# Single changes in a minibinder against an actinomycete acyltransferase

The target was an acyltransferase from Actinomycetota, or possibly one domain of it.

Target sequence: MLQAAHMPSWLRVILLNKSGYDIDSTALIRSGIRFYVSDLQMETGSFLGNNCALYSSVRFPCKVIIGQNSKIAPEVVFCGSTHEIGTPNCRAGKVFNKDIVIGDGCWVGTRSILLPGVTIGSGSIIAAGAVVASNIPENELWGGVPAKKIRSL

Starting binder sequence: SPMTPQQAVFKMAPDLAEKIMKLSEKELKELFSDPEFQELFDKGDEYIEKGGTPEALQEVIDATKKLLKESKSPFKEYFKGVMEQFLKEVKPAQ

Structure prediction before any mutation:
């Protein structure tokens, strides 16, 4: 029923903002997205593709920011939560969240994974399927697992 | 100061959304299956996707006029006031 395939993006934006998010009215949000972060900010002209997932531990605040005109392709995963490395008898130690920030004019490719705390600099491109484990400077193309710089743009 | 046609579109969307949120789950299912209203809603998304061009605006206007003139939907009367106010506001800026 609320399978969102029939719900227009503009209505989805209004409903998400009523839940406490900060989404510009010109942003576009496709269907099937899982929202588990405490805060989402989407700037003018930004785009969140089908079936993306925004994860965090619900115990702690976690914010995702998507800058102006940035296009997030389908099935991108924002991992806002991780664990400290624990002892050999329980490697998943203390849980914590870190915010994820995408600058302006970025293009994040399909099925990329953004790890906790990463910032993607404005104008940068993340190749499809990349795992972003470090901050990415402005105007660079990065790809791979873990993502590495391919070239400047 | 007077509202531009582009501002009128962005005002209509929240006004429509407010009325939609008062509908029951059954009525929402019926609304989102109504092809005439789906056309209007889709033109709203296309307007945003195209960056608010005059051509995309005209399509929202035309879909709104078509609903008011021709629709037999039970939702027509429910949304009539918002749609009429929108059409009033877009004309002075042209």
């Amino acid at each position: 029923m609320l399978q969102a395939a029939h719900m227009p993006s503009w209505l989805r934006v209004i409903l998400l903002n009523k839940s406490g998010y900060d989404i510009d009215s010109t942003a576009l949000i496709r269907s099937g997205i899982r929202f588990y972060v405490s805060d989402l900010q989407m700037e003018t002209g930004s785009f969140l593709g089908n079936n993306c997932a925004l994860y965090s531990s619900v115990r702690f605040p976690c914010k995702v920011i998507i800058g102006q005109n940035s296009k997030i392709a389908p099935e991108v995963v924002f991992c806002g939560s991780t664990h400290e490395i624990g002892t050999p008898n329980c490697r998943a130690g203390k849980v914590f969240n870190k915010d994820i920030v995408i600058g302006d004019g970025c293009w994040v490719g399909t099925r990329s994974i953004l790890l906790p705390g990463v910032t993607i600099g404005s104008g940068s491109i993340i190749a499809a399927g990349a795992v972003v484990a470090s901050n990415i400077p402005e105007n660079e193309l990065w790809g791979g697992v873990p993502a590495k710089k391919i070239r400047s743009l | 100061s007077p509202m531009t046609p582009q501002q009128a579109v962005f005002k209509m969307a929240p006004d429509l959304a407010e009325k939609i949120m008062k509908l029951s789950e059954k009525e929402l299912k019926e609304l989102f299956s109504d092809p005439e209203f789906q056309e209007l809603f889709d033109k709203g998304d296309e307007y945003i996707e195209k960056g608010g061009t005059p051509e995309a605006l005209q399509e929202v206007i035309d879909a709104t006029k078509k609903l008011l003139k021709e629709s037999k939907s039970p939702f027509k009367e429910y949304f009539k006031g918002v749609m009429e106010q929108f059409l009033k506001e877009v004309k002075p800026a042209q």

All structures and effects described here came from computational prediction, not measurement, and real binding may differ.

1. The first mutant changed aspartate 45 to glutamate in the binder's third helix. Asp45 lay against target Pro8 and Ser9 and hydrogen-bonded to the backbone of Ser9 and Trp10. With glutamate in place, the binder was predicted to underperform the working design, at this point the starting sequence. No reliable bound arrangement emerged. The charge was conserved, so the extra methylene probably carried the carboxylate past its backbone partners.

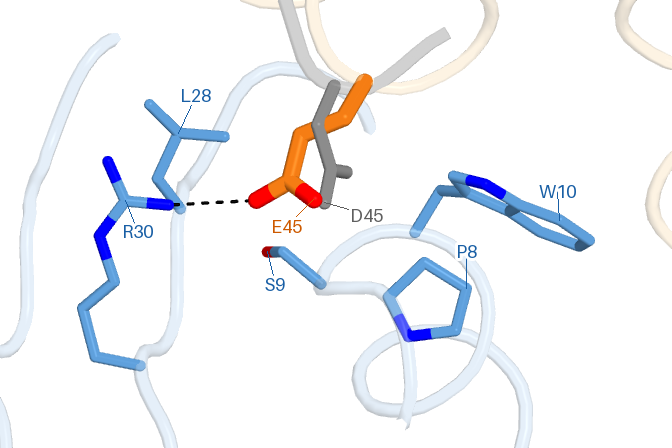
Aspartate 45 to glutamate near target Pro8, Ser9 and Trp10, with the old side chain gray, the new one orange and target residues blue. In every panel, a dashed line is a polar contact in that particular model; the discussion ignores those that don't recur across predictions.

2. In the binder's second helix, where the original residue had no consistent contact with the target, lysine 29 was changed to leucine. Predicted affinity improved, and this mutant became the working design. Leu29 made no lasting contact either, so the interface offered no direct explanation for the gain.

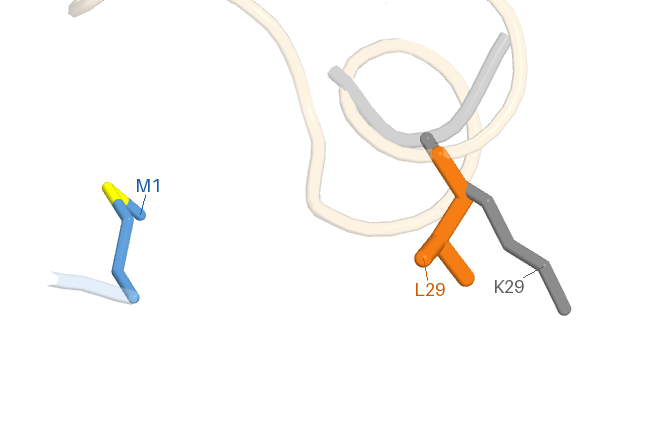
Lysine 29 to leucine, shown with target Met1.

3. The next change, proline 74 to lysine, fell in a binder loop, at a position that did not regularly touch the target. The prediction marked it as probably neutral, and it was not kept. Lys74 also stayed clear of the target, which likely explained why added charge and flexibility mattered little.

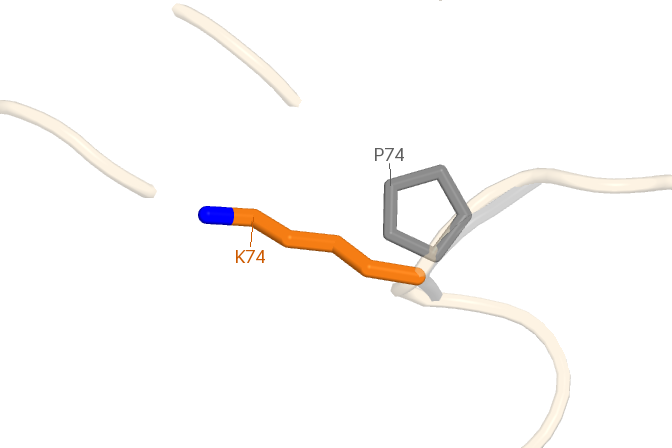
Proline 74 to lysine, with no target residue near enough to be drawn.

4. Phenylalanine 41 to glutamine altered the binder's third helix. Phe41 rested against target Pro8 and Trp10, and its backbone formed a hydrogen bond to Trp10. Against the working design, the mutant's modelled binding was judged far worse. The model could not place it confidently on the target. A flexible, polar amide was presumably a poor substitute for a flat hydrophobic face beside the proline and indole rings.

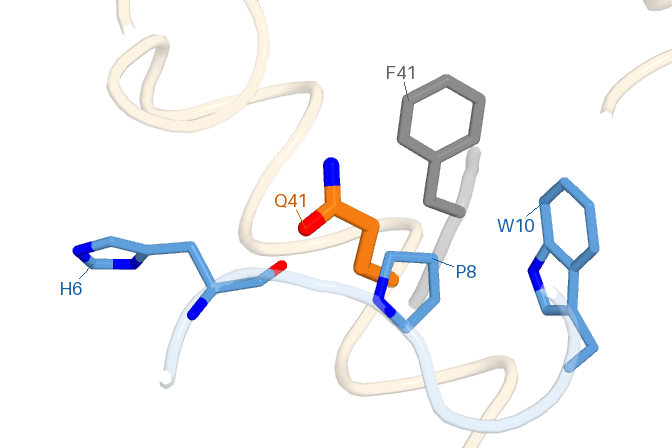
Phenylalanine 41 to glutamine, shown with target His6, Pro8 and Trp10.

5. Further along the same helix, glutamate 49 was changed to methionine. Glu49 touched target Leu28 and formed a salt bridge with target Arg30. With this change applied, binding was expected to be maintained, and the working design kept its glutamate. Met49 preserved the contact with Leu28 but gave up the salt bridge. Either the ion pair contributed little, or hydrophobic packing by methionine made up for it.

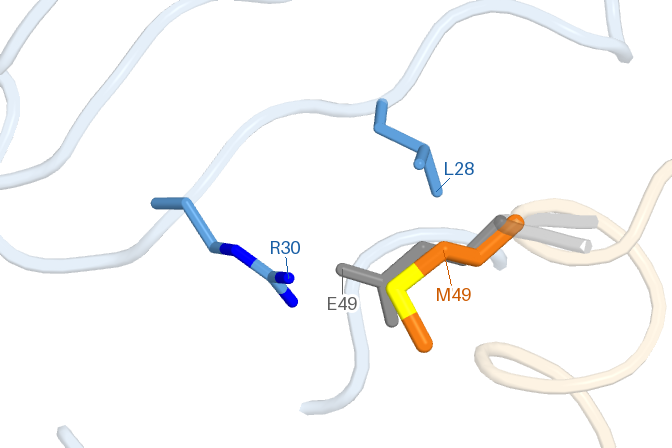
Glutamate 49 to methionine, shown with target Leu28 and Arg30.

6. Aspartate 45 to valine replaced the binder side chain that sat by target Pro8 and Ser9 and bonded to the backbone of Ser9 and Trp10. The change made predicted binding much weaker and left the bound position uncertain. Backbone NH groups at the start of a helix, as here in the target, lack partners within that helix. Aspartate probably capped them, a role that glutamate might fill poorly and valine could not fill at all.

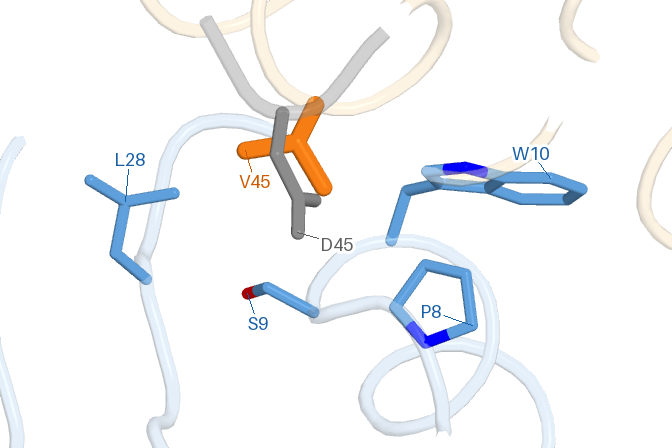
Aspartate 45 to valine, shown with target Pro8, Ser9, Trp10 and Leu28.

7. Phenylalanine 41 to tyrosine added a hydroxyl to the binder ring lying against target Pro8 and Trp10. With tyrosine in place, the binder appeared in the model to fall far short of the working design. No dependable complex was obtained. Aromatic character was evidently not enough, perhaps because the hydroxyl had no room or was buried without a hydrogen-bonding partner.

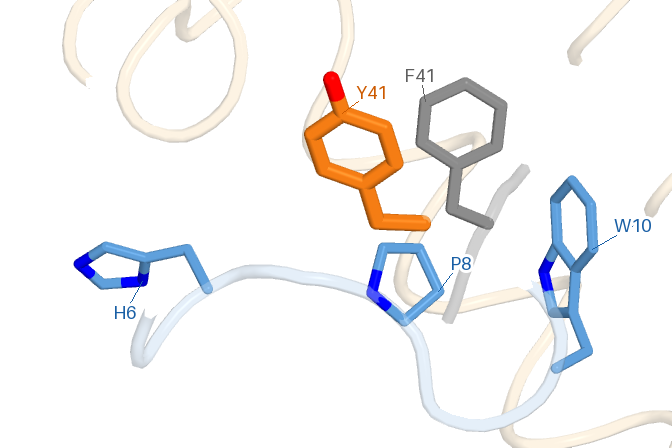
Phenylalanine 41 to tyrosine, shown with target His6, Pro8 and Trp10.

8. In the binder's first helix, alanine 13 was changed to threonine. The methyl group of Ala13 touched target Trp10. Computed affinity was greatly reduced, and the mutant had no well-defined place on the target. Threonine branches at its beta carbon, which suits helices poorly, and it would have brought a hydroxyl to a hydrophobic contact. Either feature could have been responsible.

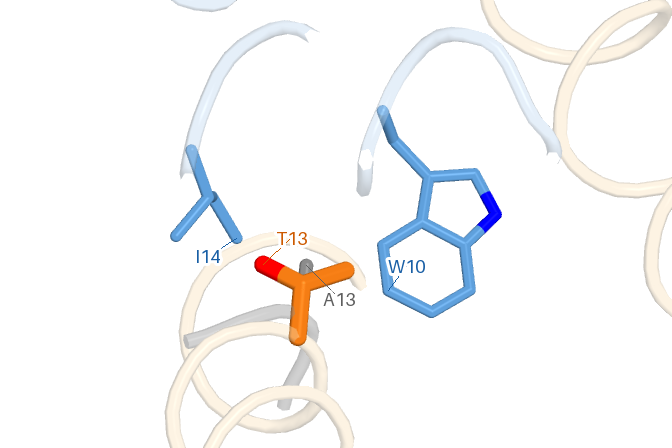
Alanine 13 to threonine, shown with target Trp10 and Ile14.

9. Glutamate 49 to histidine replaced the binder residue that met target Leu28 and paired with target Arg30. This was predicted to be a worse binder. His49 still touched Leu28, but the salt bridge was gone. Methionine had lost the same bridge with no apparent cost, so that loss alone seemed an insufficient explanation. The stiffer, polar imidazole may have packed less well against the leucine.

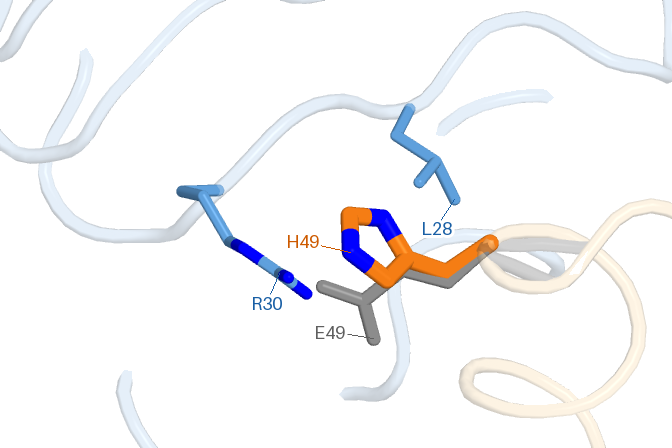
Glutamate 49 to histidine, shown with target Leu28 and Arg30.

10. The following mutant changed isoleucine 48 to methionine in the binder's third helix, where Ile48 nestled against Thr26 and Leu28 of a target loop. Its predicted binding was judged far worse than that of the working design. The model gave no trustworthy picture of the complex. Both residues are hydrophobic and similar in volume, which suggested that the loop favored isoleucine's compact, branched shape over a longer, flexible chain.

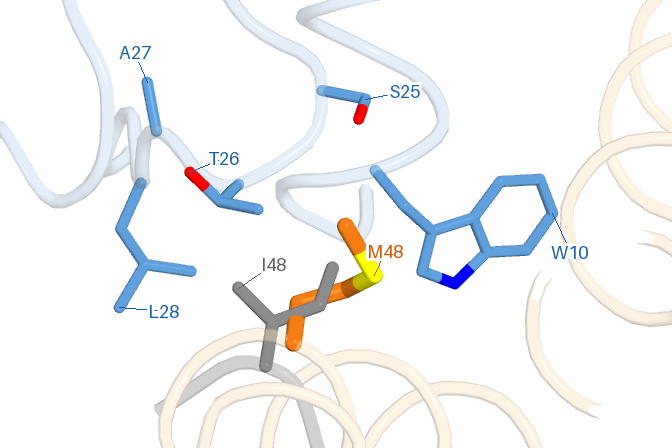
Isoleucine 48 to methionine, shown with target Trp10, Ser25, Thr26, Ala27 and Leu28.

11. Phenylalanine 41 to tryptophan enlarged the binder's aromatic group beside target Pro8 and Trp10. With this change applied, binding was expected to be reduced, although less severely than with glutamine or tyrosine. The binding mode was again unresolved. The indole may have supplied some of the original hydrophobic surface while being too bulky to sit as the phenyl ring had.

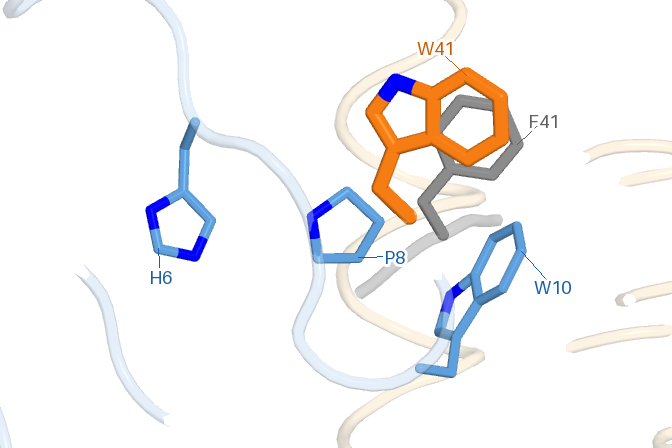
Phenylalanine 41 to tryptophan, shown with target His6, Pro8 and Trp10.

12. Alanine 13 to phenylalanine revisited the first-helix position whose methyl group met target Trp10. The change made modelled binding stronger, and it joined Leu29 in the working design. Phe13 lay against the same tryptophan, probably covering more of the indole than alanine could. Since a large ring was accommodated, the earlier loss with threonine more likely reflected branching or polarity than size.

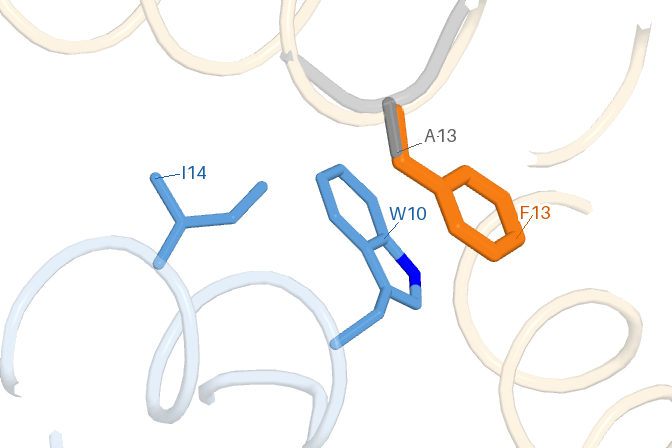
Alanine 13 to phenylalanine, shown with target Trp10 and Ile14.

13. In the next mutant, phenylalanine 41 to asparagine put a short amide at the binder's contact with target Pro8 and Trp10. With asparagine in place, the binder was predicted to lag far behind the working design. It found no convincing position on the target. Like glutamine, asparagine probably left a hydrophobic space underfilled and introduced polar atoms that were hard to satisfy.

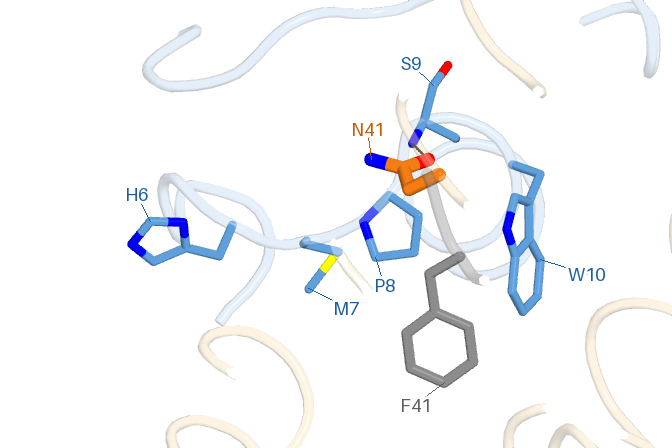
Phenylalanine 41 to asparagine, shown with target His6, Met7, Pro8, Ser9 and Trp10.

14. Leucine 16 to asparagine changed another residue of the binder's first helix that leaned on target Trp10. Predicted affinity fell sharply, and the complex could not be modelled with confidence. Asparagine resembles leucine in outline but is polar and a weaker helix former. The result suggested that the tryptophan needed nonpolar cover here too, although a less stable binder helix may have contributed.

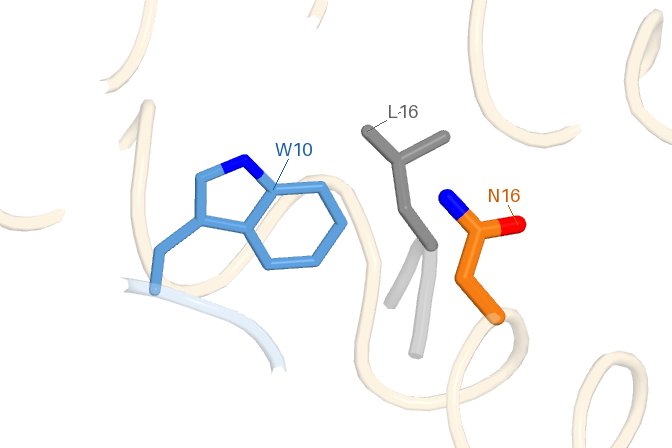
Leucine 16 to asparagine, shown with target Trp10.

15. Phenylalanine 41 to isoleucine set an aliphatic side chain where the binder's ring had met target Pro8 and Trp10. The prediction indicated a much worse binder, with no reliable bound structure. Hydrophobicity alone thus seemed insufficient. Together with the polar and aromatic substitutions, this pointed to a site closely matched to the size and flatness of a plain phenyl ring.

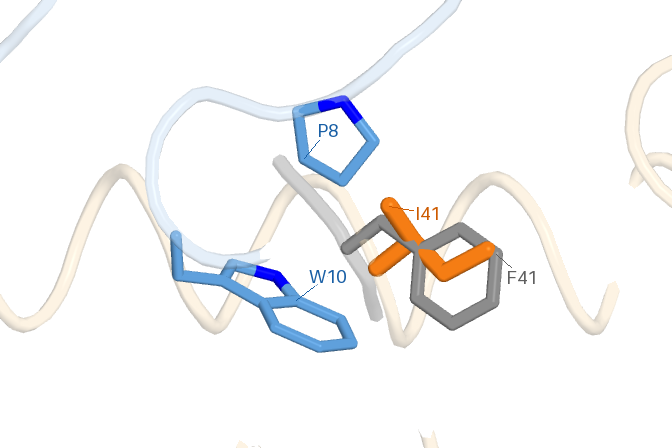
Phenylalanine 41 to isoleucine, shown with target Pro8 and Trp10.

16. In the binder's first helix, proline 14 was changed to tyrosine. In the working design, Pro14 touched the target's Ile14. The mutant's computed binding was judged far better, and the change was carried forward with Leu29 and Phe13. Tyr14 kept the contact with Ile14 and added a hydrogen bond to target Lys18. Its ring and hydroxyl probably suited this pairing of a hydrophobic residue with a charged neighbor one helical turn away. Removing proline may also have steadied the binder's helix.

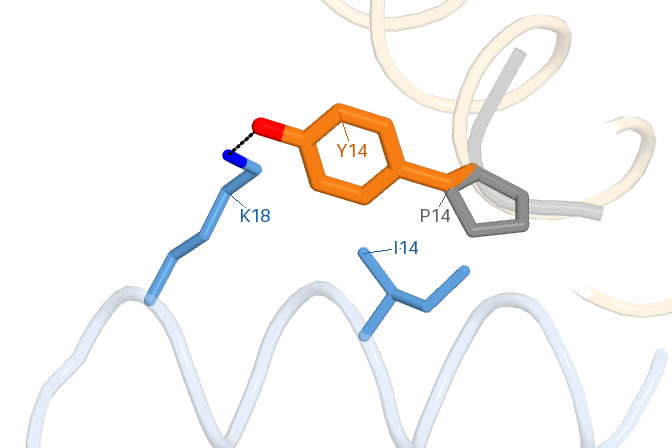
Proline 14 to tyrosine, shown with target Ile14 and Lys18.

17. Phenylalanine 32 to lysine altered the binder's second helix, where Phe32 lay against target His6 and Leu11. With lysine introduced, binding was expected to be reduced, and the change was not retained. Lys32 lost both contacts and only grazed target Ala4. A charged, flexible chain was probably unable to replace the ring's hydrophobic cover over Leu11.

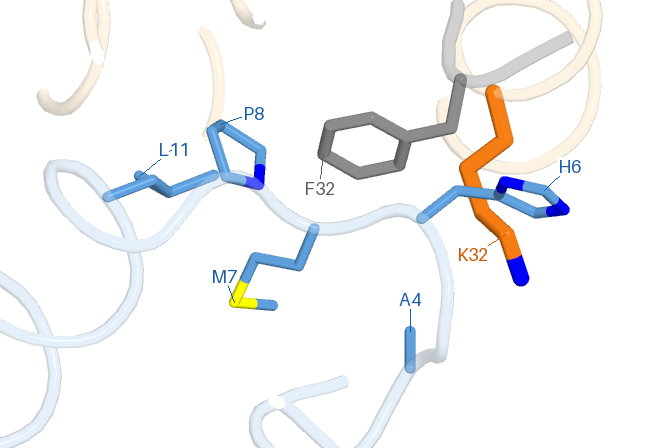
Phenylalanine 32 to lysine, shown with target Ala4, His6, Met7, Pro8 and Leu11.

The best design overall was mutant 16, which combined lysine 29 to leucine, alanine 13 to phenylalanine and proline 14 to tyrosine. It was predicted to bind far better than the starting design, and its interface was modelled with confidence.

Final binder sequence: SPMTPQQAVFKMFYDLAEKIMKLSEKELLELFSDPEFQELFDKGDEYIEKGGTPEALQEVIDATKKLLKESKSPFKEYFKGVMEQFLKEVKPAQ

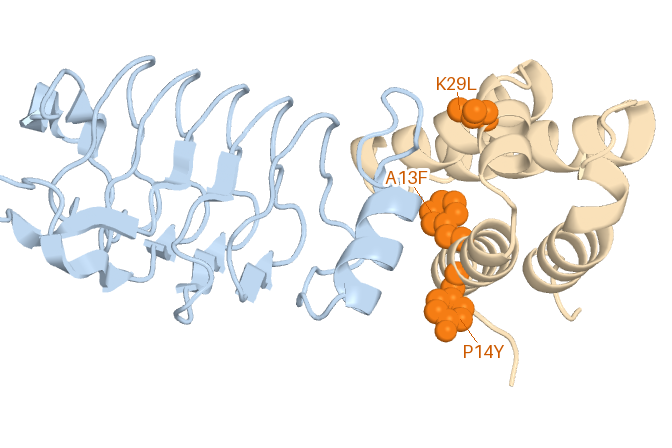
The whole final complex, with the target pale blue, the binder pale orange and the side chains that differ from the start shown as orange spheres.

The predictions favored a binder that surrounded target Trp10 with hydrophobic side chains: phenylalanine at 13, leucine at 16 and phenylalanine at 41, the last also meeting target Pro8. Next to this cluster they favored aspartate at 45, whose short carboxylate reached the backbone of target Ser9 and Trp10. Further along the target helix, tyrosine at 14 served both Ile14 and Lys18, while phenylalanine at 32 covered target His6 and Leu11. The target loop bearing Thr26 and Leu28 was best met by isoleucine at 48, and position 49 accepted either glutamate or methionine. Leucine at 29 was also favored, for no reason visible in its contacts.

The predictions argued against polar replacements at binder positions 13, 16 and 32, histidine at 49, valine at 45 and every substitute tried at 41. Even conservative changes were disfavored where the fit appeared close, as with tyrosine at 41, glutamate at 45 and methionine at 48. The predicted gains at the interface came from placing aromatic rings where small residues of the first helix already touched the target.